Interviewer: The target is the Min27-like integrase DNA-binding domain-containing protein from Hydrogenophaga sp. Root209: MAKVVTRKETGKLVIDFTYKGIRCREQTALEDSPKNRKLVQSVVDRLVQEMRKGSLNRPAFRGGLLV

The starting design is an 82-residue minibinder: MSKNRKRYYVIILKPGRELEFEVEASADERKARKEIKRKAKEVAREFFGPGKVYVIIYASDYKDPDDEESMKFLERFFLEVN

Here is the predicted structure of the unmutated complex.
Amino acid sequence: MAKVVTRKETGKLVIDFTYKGIRCREQTALEDSPKNRKLVQSVVDRLVQEMRKGSLNRPAFRGGLLV
Amino acid sequence: MSKNRKRYYVIILKPGRELEFEVEASADERKARKEIKRKAKEVAREFFGPGKVYVIIYASDYKDPDDEESMKFLERFFLEVN
Repeated sequence: MAKVVTRKETGKLVIDFTYKGIRCREQTALEDSPKNRKLVQSVVDRLVQEMRKGSLNRPAFRGGLLV
Repeated sequence: MSKNRKRYYVIILKPGRELEFEVEASADERKARKEIKRKAKEVAREFFGPGKVYVIIYASDYKDPDDEESMKFLERFFLEVN
């Protein structure tokens, strides 16, 4: 339950997801491009795995989205 | 949606990170601020771990829950997460 969308006002990618019933959005610094969508999608896939484990305090999210 | 409940938007900020989330809380904004601050600390710990973040809270107009055109600033504050 997570997807990559573009924030219209900035043209930058956003991770839009629901975690423990909470609708969340993580803003990235990446412009919308095919390369960047692929990069952010890999982060989304990792996010989904961590949400299934019930913890988001892993390095990938504590240190930001690596972008 | 109960008339005693409203939707709020919370933004948690730190260098390189900007996380937004929605929360339903008391329609009494004074009670809601307390509930939301507690929730924001939980969310910040989950996403960022220990450390310092900046938090901004808005209330939204619930007339159309899919429409975010109207937001009312409530509070902003510095939050230390242990």

Where do they meet?

Designer: The binder's second strand pairs with the target strand running through Arg23, Arg25 and Gln27. Its first helix lies against the target's Phe17, Tyr19, Ile22 and Leu56. All structures and binding outcomes here are computed predictions, not measurements.

Interviewer: We compare each mutant with the best design so far, the reference. What does G16A+E18Q do?

Designer: Predicted binding is reduced. In the binder, loop residue Gly16 has no steady target contact, while strand residue Glu18 pairs its backbone with the target's Gln27. The mutant has no reliable pose, and either substitution could be responsible.

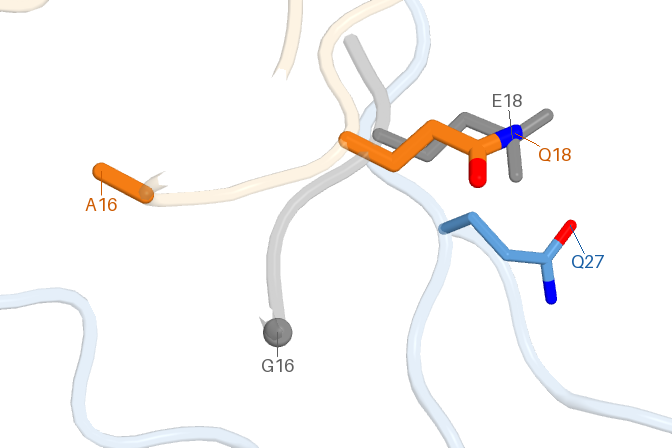
G16A+E18Q near target Gln27, with old side chains gray, new ones orange and target residues blue. Each close-up shows one of several predicted models, with close polar atoms joined by dashes; only those that persist from model to model count as bonds in the text.

Interviewer: And L19R?

Designer: It is predicted to diminish binding greatly. The binder's Leu19 rests against the target's Phe17 and Glu26. Arginine gives no convincing complex, probably because it brings a charge against the aromatic ring.

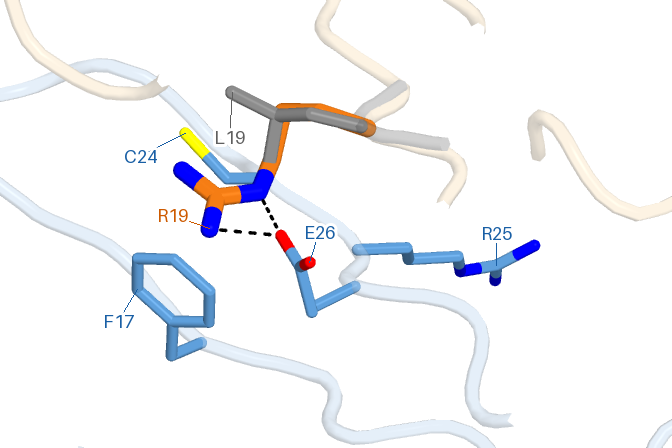
L19R with target Phe17, Cys24, Arg25 and Glu26.

Interviewer: What about E46N, in the helix?

Designer: The predicted effect is negative. The binder's Glu46 touches and hydrogen-bonds to the target's Tyr19, and shares a backbone hydrogen bond with Asn57. Asparagine leaves the pose uncertain; shorter and neutral, it may serve that tyrosine poorly.

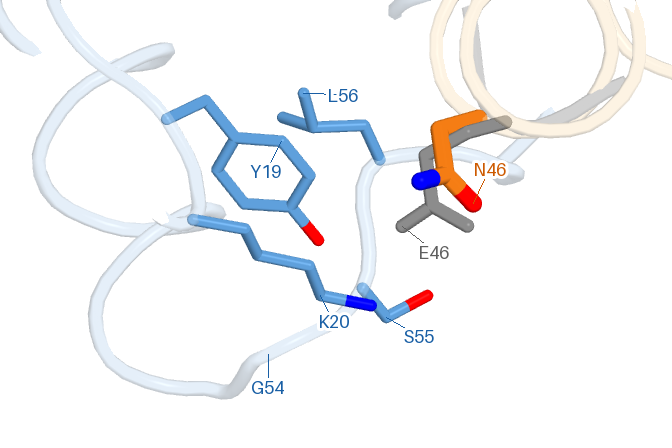
E46N with target Tyr19, Lys20 and Leu56.

Interviewer: And E46R, at the same position?

Designer: Predicted binding is sharply reduced, with no dependable pose. Arginine has length, but it cannot accept a hydrogen bond from the target's Tyr19 and would put positive charge near Lys20. Both results suggest a preference for an acid.

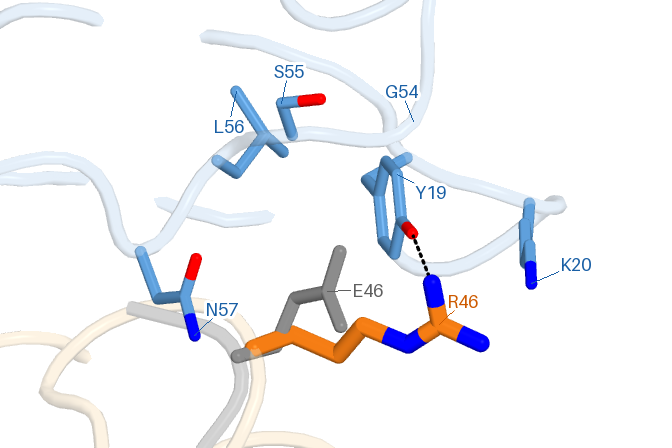
E46R with target Tyr19, Lys20 and Asn57.

Interviewer: How does F47K fare?

Designer: The predicted effect is strongly negative. The binder's Phe47 nestles among the target's Phe17, Tyr19, Cys24 and Leu56. Lysine yields no settled complex, presumably because it trades a ring for a charge in an oily pocket.

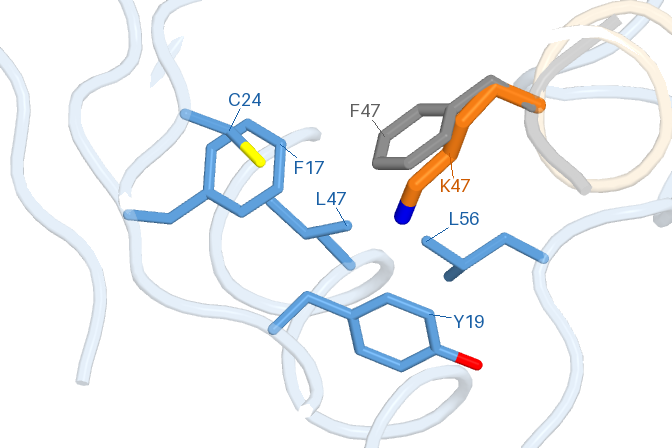
F47K laid onto the earlier design's pose, with target Phe17, Tyr19, Cys24 and Leu56.

Interviewer: Next is L19E+E22D.

Designer: The pair is predicted to diminish binding severely, and the pose is unresolved. The binder's Glu22 pairs with the backbone of the target's Arg23 and forms a salt bridge with Arg25. Aspartate keeps that charge, so I suspect the new acid at 19, beside the target's Phe17 and Glu26, though neither change is isolated.

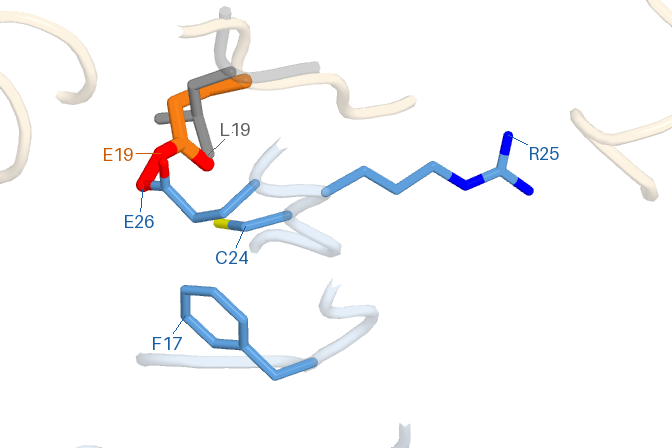
L19E with target Phe17, Cys24, Arg25 and Glu26.

Interviewer: What happens with E18Y?

Designer: Predicted binding is reduced. Like the glutamate, tyrosine pairs its backbone with the target's Gln27 and leans on that residue, so the contacts do not explain the drop.

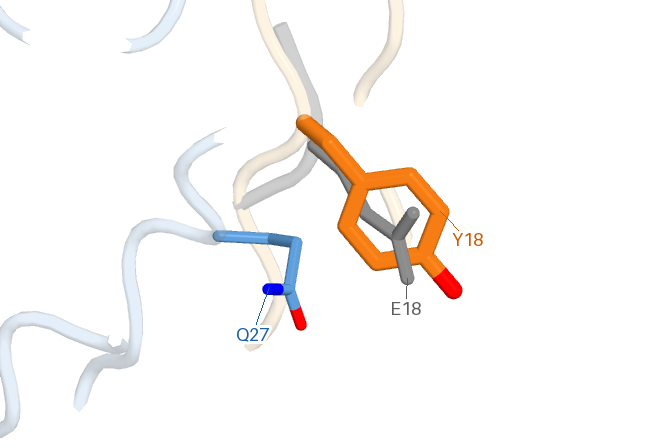
E18Y with target Gln27.

Interviewer: And K14R+E18P?

Designer: The predicted effect is negative and large, with no trustworthy pose. Lys14, in the binder's first strand, has no lasting target contact. Proline at 18 lacks an amide hydrogen and likely disrupts pairing with the target's Gln27, although the arginine could contribute.

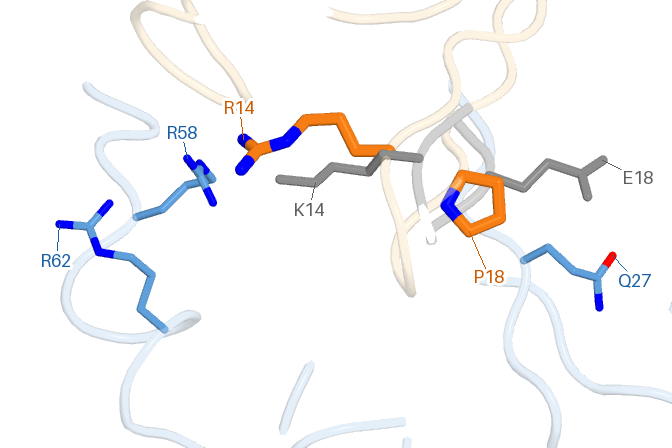
K14R+E18P with target Gln27, Arg58 and Arg62.

Interviewer: What does L19N+F47Y give?

Designer: Predicted binding is greatly reduced. Both original binder residues touch the target's Phe17, and both replacements are more polar. That plausibly spoils a shared hydrophobic patch, but the placement is uncertain and I cannot divide the blame.

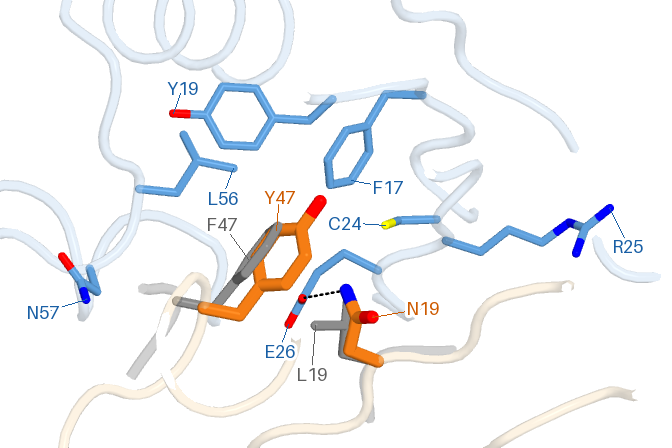
L19N+F47Y with target Phe17, Tyr19, Cys24 and Leu56.

Interviewer: How about F47K+P50K?

Designer: It is predicted to diminish binding heavily, without a credible pose. The binder's Pro50 sits in a loop with no steady contact. F47K does similar damage alone, so we learn only that P50K does not rescue it.

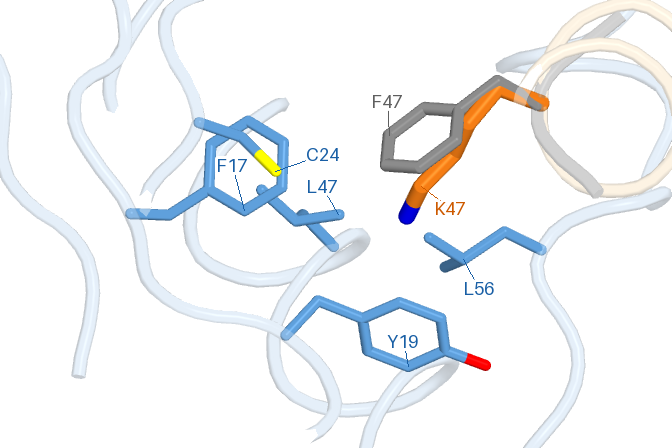
F47K laid onto the earlier design's pose, with target Phe17, Tyr19, Leu47 and Leu56.

Interviewer: What about E18Q+E22D?

Designer: Predicted binding is improved, and this becomes the reference. The binder's Gln18 keeps its contacts with the target's Gln27 and adds a hydrogen bond, involving backbone, with Glu26. Asp22 no longer packs against the target's Arg23 but retains the backbone pairing and the Arg25 salt bridge. The binder's Leu19 loses touch with Glu26.

Removing a negative charge near the target's Glu26 may help, though the credit belongs to the pair. The result also points toward G16A and L19E as the liabilities in the earlier combinations.

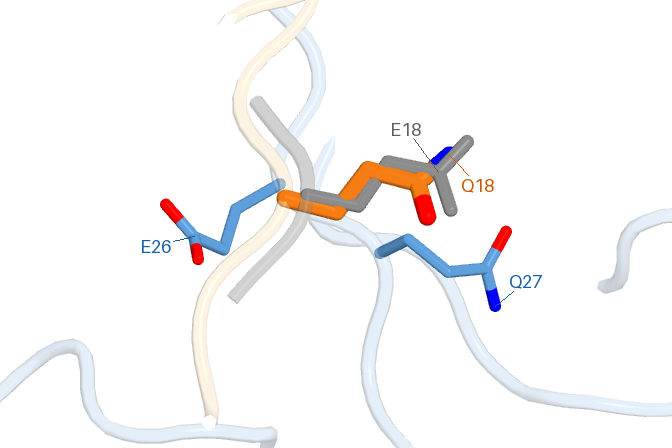
E18Q with target Glu26 and Gln27.

Interviewer: On that background, what does R45K+F47W do?

Designer: The predicted effect is negative. The binder's Arg45 only grazes the target's Asn57, and lysine makes no steady contact. Trp47 keeps the target's Phe17 and Leu56 and reaches Leu47 and Phe61, but loses Tyr19. Also gone are the binder's Gln18 bond to Glu26, its Asp22 pairing with Arg23 and its Glu46 packing on Tyr19. The larger ring may shift the whole interface, though it is not tested alone.

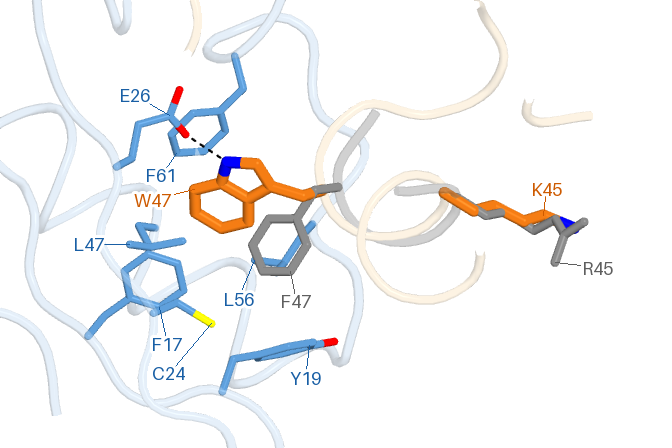
R45K+F47W with target Phe17, Tyr19, Leu47, Leu56 and Phe61.

Interviewer: And G16R?

Designer: Predicted binding is drastically reduced, and no pose is reliable. The binder's Gly16 has no regular contact to lose. Since the mutant containing G16A also suffers, I infer that this loop needs a backbone shape, or a tight space, that suits glycine.

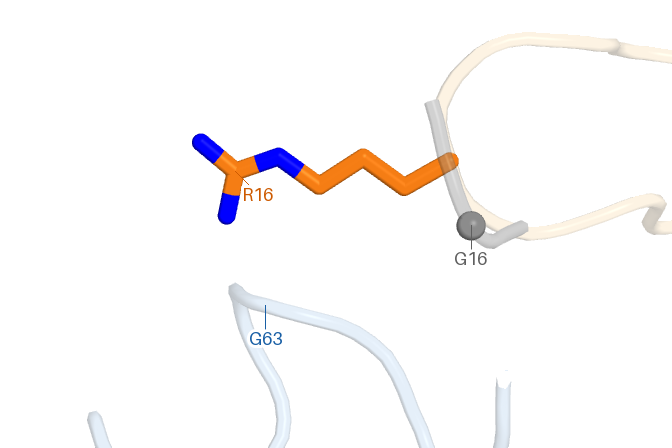
G16R with target Gly63.

Interviewer: Where does L19F+P50E land?

Designer: Predicted binding is essentially unchanged, so the reference stays. The binder's Phe19 keeps the target's Phe17 and adds Cys24 and Glu26, while Gln18 loses its bond to Glu26. Glu50, like the proline, makes no steady contact. Position 19 seems to accept another hydrophobic side chain.

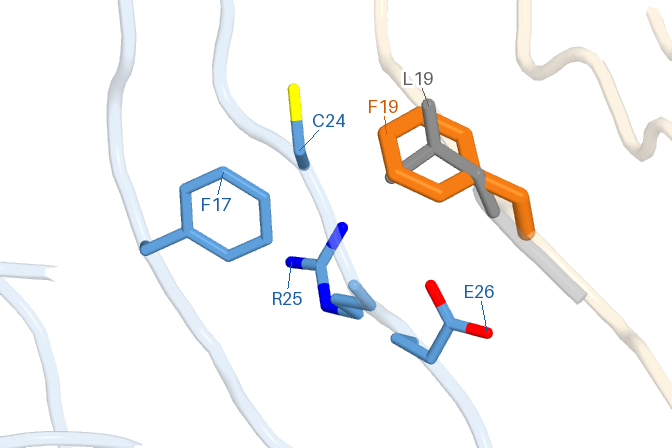
L19F with target Phe17, Cys24 and Glu26.

Interviewer: What about K39T?

Designer: The predicted effect is about neutral, and it is not kept. Lys39, in the binder's helix, touches the target's Ile22; threonine does not. Elsewhere, the binder's Glu68 gains a salt bridge with Arg7, and its Glu46 loses the backbone bond to Asn57. Either the Ile22 contact matters little or these changes cancel.

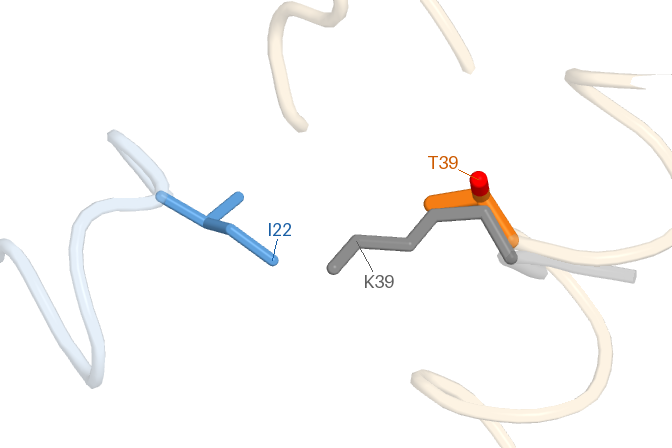
K39T with target Ile22.

Interviewer: And E68Y?

Designer: It is predicted to boost binding, and becomes the reference. Glu68, in a binder loop, has no steady contact in the previous reference, whereas tyrosine lies against the target's Arg7. The binder's Pro65 and Asp66 also gain backbone hydrogen bonds to that arginine, and Asp66 packs against it. An aromatic ring suits arginine's flat, charged end and may anchor the loop there.

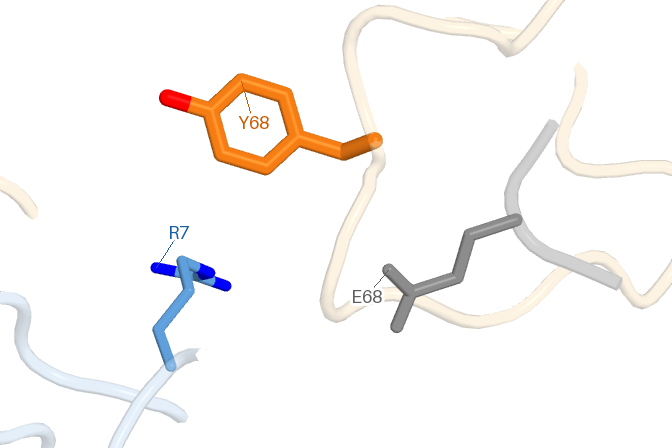
E68Y with target Arg7, the old binder laid onto the new pose.

Interviewer: What does R30K do?

Designer: Predicted binding is reduced. Neither residue at this position in the binder's helix contacts the target steadily. The binder's Arg17 gains a hydrogen bond to the target's Arg62 backbone, but Pro65 and Asp66 lose their hold on Arg7. That loss may explain the drop, though how the substitution causes it is unclear.

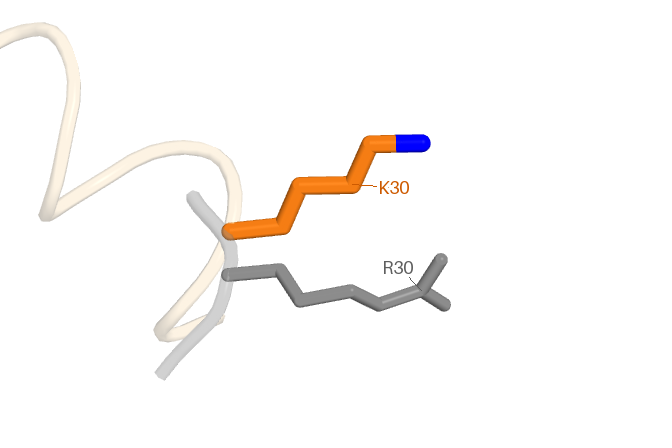
R30K, with no target residue close enough to be drawn.

Interviewer: Which design comes out best overall?

Designer: The one carrying E18Q+E22D+E68Y, with a confidently modeled interface and predicted binding greatly improved over the start: MSKNRKRYYVIILKPGRQLEFDVEASADERKARKEIKRKAKEVAREFFGPGKVYVIIYASDYKDPDDYESMKFLERFFLEVN

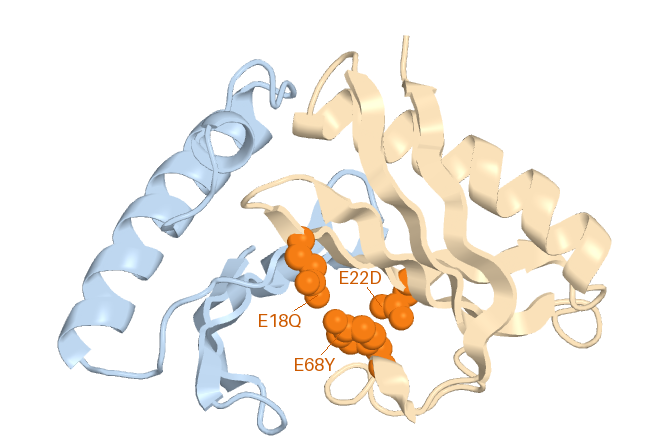
The final complex, with the target pale blue, the binder pale orange and side chains that differ from the start as orange spheres.

Interviewer: So what does this target want from a binder?

Designer: The predictions favor a strand that pairs through binder positions 18, 20 and 22 with the target's Gln27, Arg25 and Arg23. Glutamine at 18 with aspartate at 22 does best, while the binder's Glu20 and Arg17 form salt bridges with the target's Arg7 and Glu26.

The patch around the target's Phe17 favors leucine or phenylalanine at binder position 19 and phenylalanine at 47. Glutamate at 46 suits the target's Tyr19 and Lys20, tyrosine at 68 suits its Arg7, and the binder's Gly16 and Arg30 are best retained.

The predictions argue against charge at 19 or 47, asparagine or arginine at 46, and tyrosine at 18. Less certainly, because they appear only in pairs, they disfavor proline at 18, asparagine at 19, and tyrosine or tryptophan at 47.